# Interface mutations in a minibinder against a DinB-like protein

The target is a DinB-like domain-containing protein from Paenibacillus.

Target sequence: MYTKQEKLEAYAEWITFAQSLMDLPEEKWTGPIAEGKWSPRDIVSHIMLWDKYFLENAVCPMAEHRPMTLKNQDFNEFNRDAAAYGLTQSKEALISQTVDARQQLLEVLQNIPEAEYAYKYEDTLSVDEYLLDFYEHDRHHMAQIKGYITATA

Starting binder sequence: MSEIVRIAREVQEEEGAERAYVVKFEDDPRYYVVAVPPGGGQPVVFVFSEDLELLVILDSEDDVFQFLFFLKAMRSRARVIRLDRDGPREV

Co-folded model of the target and the binder:
């Protein structure tokens, strides 16, 4: 059983990882990690925009004990929009934005008491489930980027 | 509802899926068919229009992750029918 602090430390790993990408050369930052796959830029934009969406529509509602406002979206369109957004941003700006978004999520989650982490909001979703799912998602993408950096060094 | 269930069974057979689900969200005209492979493989989600035309297949890890997460969060506003060998049942 992991403590609240351990769960939040794991969730914060994305911040350190994203900051480390500042040193990635531009050609690797924008290059697909494999044929037909996203670039590190696309992945960072993807995580950043989903973080902002979940902050507003799930995590803040949980902390405020109000209904979550998640909508069933066209996921392909959202992800295409995330990649398009990333194209408009410098590496420095995009990394700053994903760091800021995750820091805001961590601040809100810190204010939720540990005893409440197992509580199923609307009988469907808990902070524990949110953190586990998104930590696994982060680890998946971090592994993709790490493998890409290693393979192309 | 019975037509989408028939289509979902066809999807289940074509995908070799161990289990399939039909998901219908409130205020969403689309139908979602989730095909679950045997042995804990990654699910695939087939999205159908109100008229039961295939619109898109969600088969990337990210797309499937986001769909399943939204289903968890919106479960109380969705109807879910599981397909098994004895017939469909709402879950």
């Amino acid at each position: 059983m992991y403590t609240k602090q351990e769960k939040l430390e794991a969730y914060a790993e994305w911040i350190t990882f994203a900051q480390s990408l500042m040193d990635l050369p531009e050609e690797k930052w924008t290059g697909p990690i494999a044929e037909g796959k996203w670039s590190p830029r696309d992945i960072v934009s993807h995580i950043m925009l989903w973080d902002k969406y979940f902050l507003e529509n799930a995590v803040c509602p949980m902390a405020e004990h109000r209904p979550m406002t998640l909508k069933n979206q066209d996921f392909n369109e959202f992800n295409r929009d995330a990649a398009a957004y990333g194209l408009t941003q410098s590496k420095e700006a995009l990394i700053s934005q994903t760091v800021d978004a995750r820091q805001q999520l961590l601040e809100v989650l810190q204010n939720i008491p540990e005893a409440e982490y197992a509580y199923k909001y609307e009988d469907t979703l808990s902070v524990d489930e949110y953190l586990l799912d998104f930590y696994e998602h982060d680890r998946h993408h971090m592994a993709q980027i790490k493998g890409y950096i290693t393979a192309t060094a | 509802m019975s037509e989408i269930v028939r289509i979902a069974r066809e999807v289940q057979e074509e995908e070799g899926a161990e289990r399939a689900y039909v998901v219908k969200f409130e205020d969403d005209p689309r139908y979602y068919v989730v095909a679950v492979p045997p042995g804990g493989g990654q699910p695939v989600v087939f999205v159908f229009s109100e008229d039961l035309e295939l619109l898109v297949i969600l088969d990337s890890e990210d797309d499937v992750f986001q769909f399943l997460f939204f289903l968890k969060a919106m479960r109380s506003r969705a109807r879910v029918i599981r397909l098994d060998r004895d017939g469909p049942r709402e879950v």

All structures and effects described here are predicted rather than measured, and real binding may differ.

## Round 1: F70H

F70H is predicted to be harmful to binding. In the binder's second helix, F70 lies among the target's W50, Y53, F54, L70 and F75, whereas the histidine variant cannot be placed reliably. A smaller, more polar ring may fit this hydrophobic patch less well in the present background. The starting sequence remains the working design.

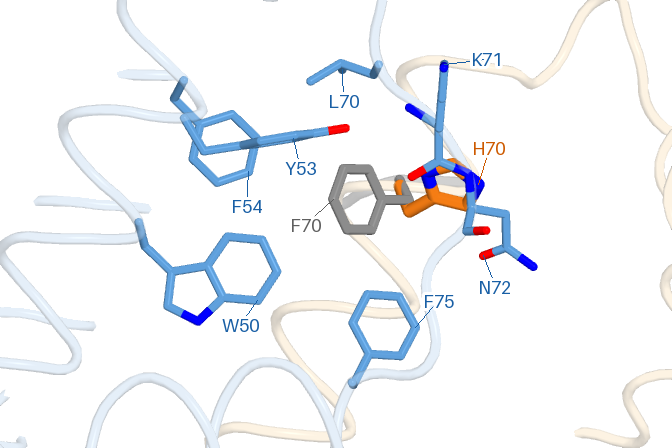
F70H overlaid on the earlier pose near target W50, Y53, F54 and F75, with the old side chain gray, the new one orange and target residues blue. Each close-up shows one of several predicted models, with close polar atoms joined by dashes; the text goes by what most predictions agree on, which may be fewer bonds.

## Round 2: V47M

V47M greatly improves predicted binding and is carried forward. Neither side chain at this third-strand position touches the target consistently, so the effect is probably indirect. The binder shifts: its D62 gains a salt bridge to target K37 and its A73 meets target F54 and F134, while its K72 loses a salt bridge to target D133.

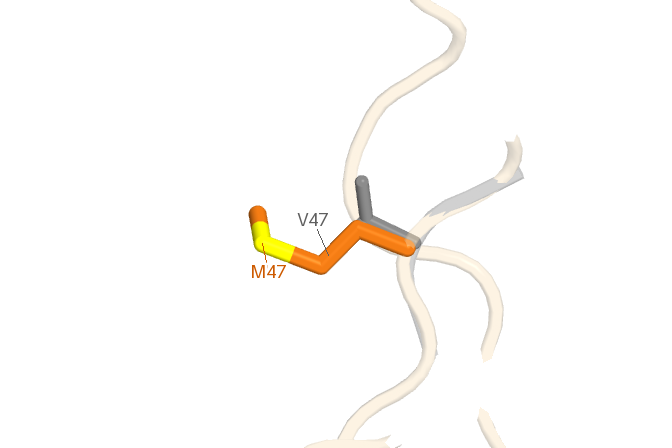
V47M with the old binder overlaid on the new pose, and no target residue near enough to draw.

## Round 3: D62E

Predicted affinity after D62E stands above that of the working design, and the mutation is kept. This second-helix residue gives up the salt bridge to target K37, retains a hydrogen bond to target Q144, and now both hydrogen-bonds to and rests against target H140. Glutamate's extra methylene plausibly supplies the reach.

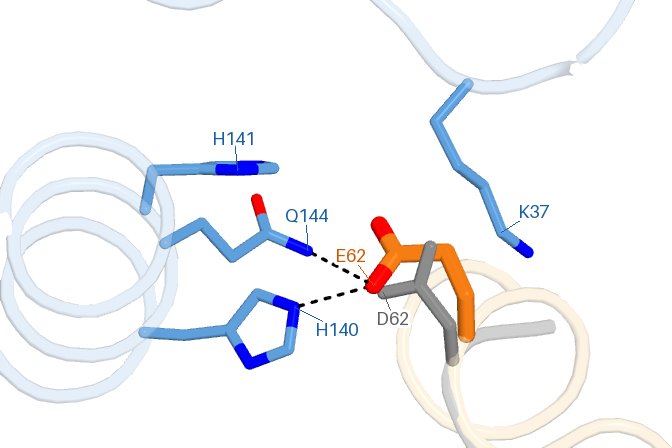
D62E beside target K37, H140, H141 and Q144.

## Round 4: F65M and F69I

For binding to the target, F65M with F69I is predicted to be very harmful, and neither is kept. In the second helix, position 65 still meets target H137 and H140, and position 69 still meets target F134 and H137. Binder E62, however, loses its hydrogen bonds. Flat rings may suit this aromatic surface better than aliphatic chains, though the two mutations' effects cannot be separated.

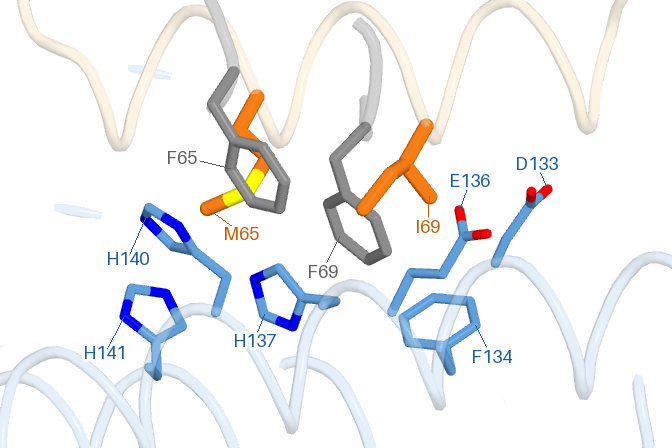
F65M and F69I near target F134, H137 and H140.

## Round 5: F65S

F65S sharply weakens modelled binding, so phenylalanine stays. Its ring lies against target H137 and H140, while serine makes no lasting contact and the binder moves. Made alone, this mutation suggests that position 65 needs a large nonpolar side chain to cover the histidines.

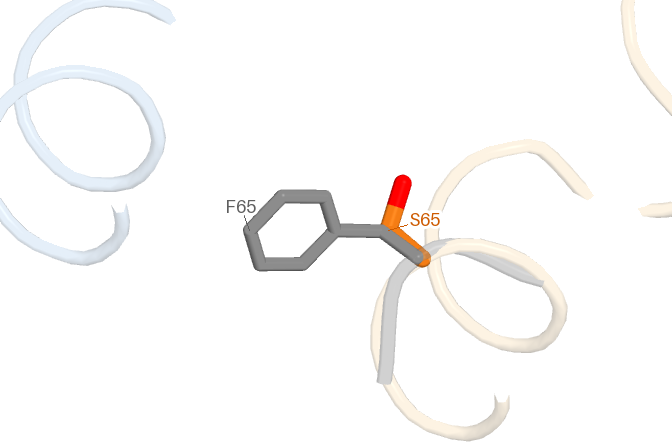
F65S with the old binder superposed on the new pose, and no target residue within drawing range.

## Round 6: R75Q

Computed affinity after R75Q falls far below that of the working design, which is unchanged. From a binder loop, R75 lies along target T124, L125 and E129 and forms salt bridges with E129 and D133. Glutamine only grazes target K120. Losing the positive charge beside these acidic residues may account for the cost in this pose.

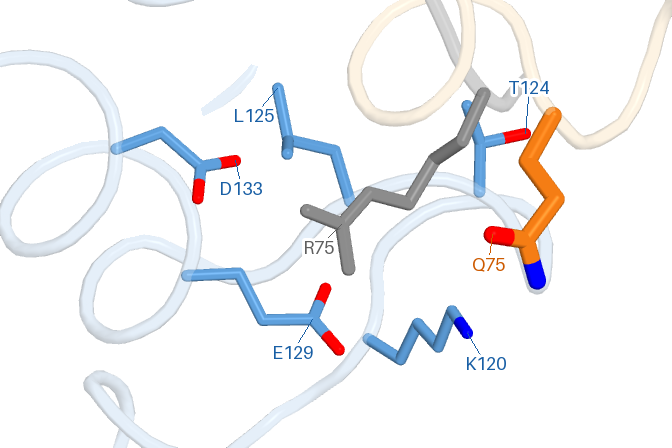
R75Q with target K120, T124, L125, E129 and D133.

## Round 7: D63S

D63S is expected to benefit binding and joins the working design. Aspartate at this second-helix position has no stable partner, whereas serine hydrogen-bonds to target N76, perhaps because a small, neutral side chain can approach more closely. The pose also changes. Binder R30 and Y32 engage target N72 and binder V56 meets target D74, while binder E62 loses its hydrogen bonds to target H140 and Q144.

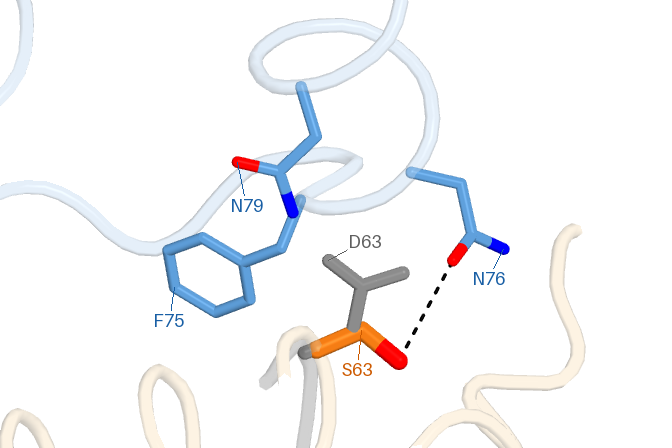
D63S near target F75, N76 and N79, with the old binder overlaid on the new pose.

## Round 8: R75Y

R75Y greatly weakens predicted binding and is set aside. In the shifted pose, the binder's arginine only brushes target T124, yet tyrosine leaves the complex without a dependable arrangement. So faint a contact does not explain so large a loss.

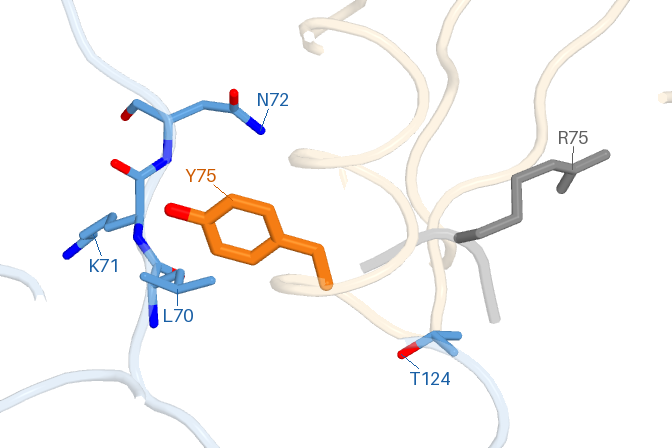
R75Y superposed on the earlier pose, near target L70, K71, N72 and T124.

## Round 9: Y32L and F65N

After Y32L and F65N, predicted affinity stands far below that of the working design, and both are dropped. Beforehand, Y32 in the binder's second strand rests on target N72, and binder F65 on target F134 and H137. Afterwards, the binder's placement is uncertain. The result agrees with a need for the ring at position 65, but Y32L may also contribute.

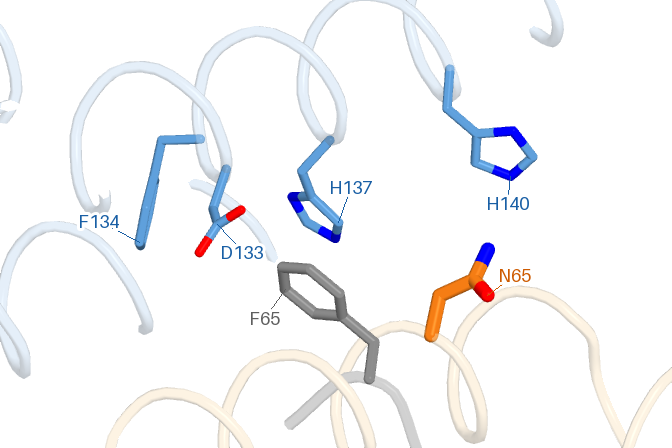
F65N beside target D133, F134, H137 and H140.

## Round 10: S63W

S63W is computed to be very harmful to binding, so serine remains. Tryptophan preserves the hydrogen bond to target N76 and also presses against that residue. Yet the contacts that binder R30, Y32 and V56 gained with D63S are lost, although others form. The bulky indole probably disturbs the fit of the neighbouring surface.

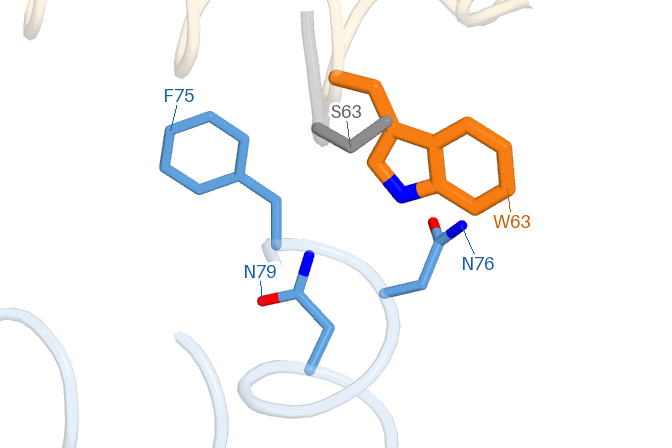
S63W with target F75, N76 and N79.

## Round 11: Y32N and F70H

Together, Y32N and F70H improve predicted binding, and both are carried forward. Binder N32 hydrogen-bonds to target N72, where tyrosine had packed. Binder H70 loses phenylalanine's contacts with target L70 and K71, but stays among W50, Y53, F54 and F75 and adds a hydrogen bond to Y53. Elsewhere, binder M47 reaches target Q73 and F75, and binder D28 bonds to target N72.

F70H alone was unfavourable in the starting design, so its effect may depend on Y32N or on the intervening mutations. Neither member of the pair can be credited separately.

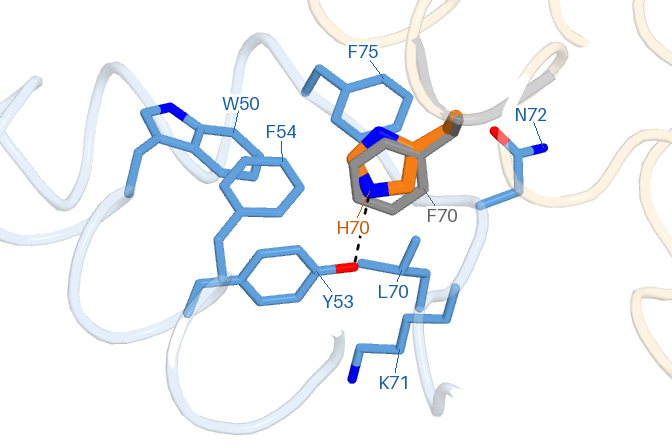
F70H among target W50, Y53, F54, L70 and F75.

## Round 12: I57M

Expected affinity after I57M is about level with that of the working design, which keeps isoleucine. Both residues at this fourth-strand position hydrogen-bond to target N76 through the binder's backbone, which probably explains why the exchange matters little.

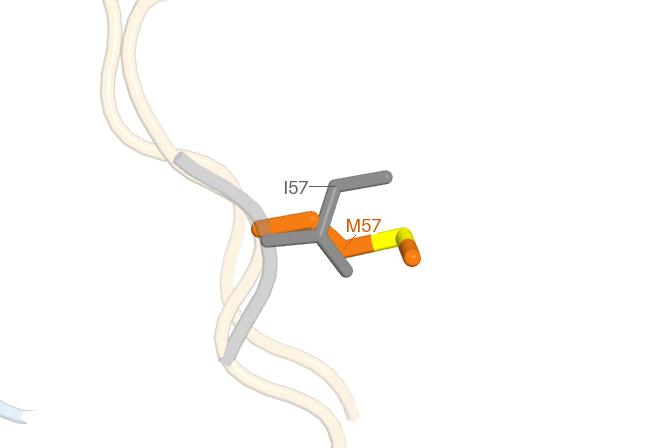
I57M, with no target residue close enough to show.

## Round 13: S63Y

For binding to the target, S63Y is predicted to be strongly detrimental, and it is not retained. Serine touches target F75 and hydrogen-bonds to N76, whereas tyrosine leans on target N76 and N79 without that bond. Binder H70 also loses its contact with target W50 and its bond to Y53. As with tryptophan, bulk here appears to unsettle other parts of the interface.

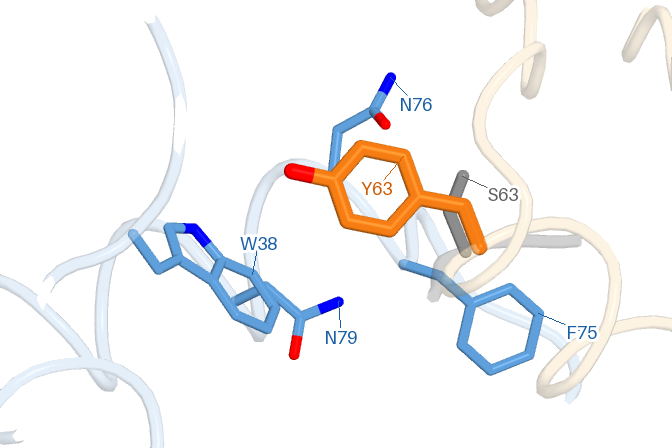
S63Y near target W38, F75, N76 and N79.

## Round 14: D28G

D28G has no appreciable effect on predicted binding, and aspartate stays. Glycine removes this loop residue's hydrogen bond to target N72, and binder R30 loses its bond to the N72 backbone. Binder F67 gains contact with the same target residue, so the lost bonds may be dispensable or compensated.

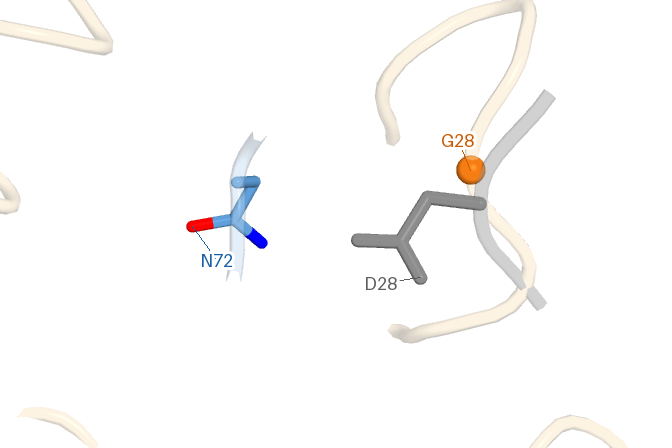
D28G beside target N72.

## Round 15: F25I

Modelled affinity after F25I roughly matches that of the working design, which is retained. Either side chain reaches target N72 from the binder's first strand, and binder M74 also meets N72 in the variant. An aromatic ring seems unnecessary for this contact.

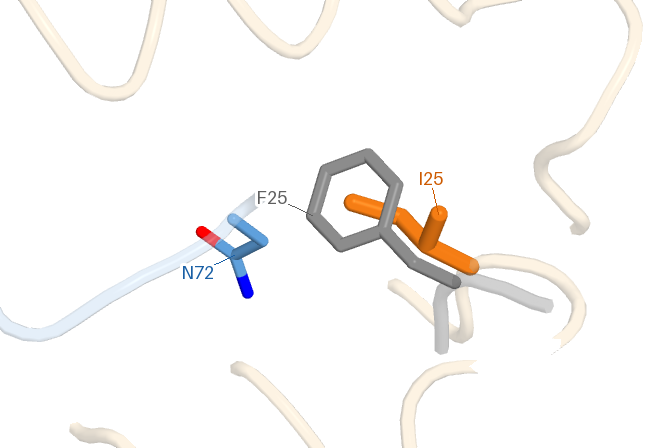
F25I beside target N72.

## The final design and what the target favours

The best design of the series carries Y32N, V47M, D62E, D63S and F70H. It is predicted to bind far better than the starting design, and its interface is modelled with confidence.

Final binder sequence: MSEIVRIAREVQEEEGAERAYVVKFEDDPRYNVVAVPPGGGQPVVFMFSEDLELLVILDSEESVFQFLFHLKAMRSRARVIRLDRDGPREV

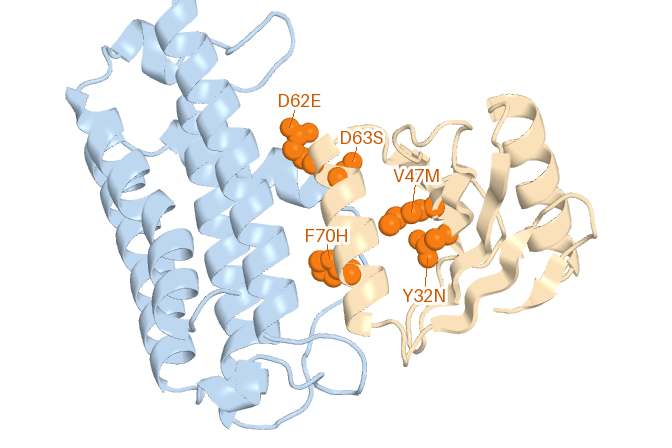
The whole final complex, with the target pale blue, the binder pale orange and side chains that differ from the start as orange spheres.

The predictions favour a binder whose second helix covers the target's aromatic surface. Binder F65 and F69 lie across target F54, Y130, F134 and H137, with the evidence for a large nonpolar side chain clearest at position 65. Binder Q66, F67 and H70 gather around target F75. Histidine at 70 can both pack and hydrogen-bond to target Y53, but is favoured only as tested, alongside N32 in the later background. The same helix does best with a small, neutral hydrogen-bonding residue at 63, facing target N76, and with glutamate rather than aspartate at 62, which finally rests against target W38 and H46.

Beyond the helix, the predictions favour methionine at binder position 47, near target Q73 and F75, and arginine at binder position 75, although the final contacts do not explain the latter. Binder positions 25, 28 and 57 tolerate the substitutions tried. The changes to avoid are bulky aromatics at 63, small polar residues at 65, the combined loss of the rings at 65 and 69, and glutamine or tyrosine in place of R75.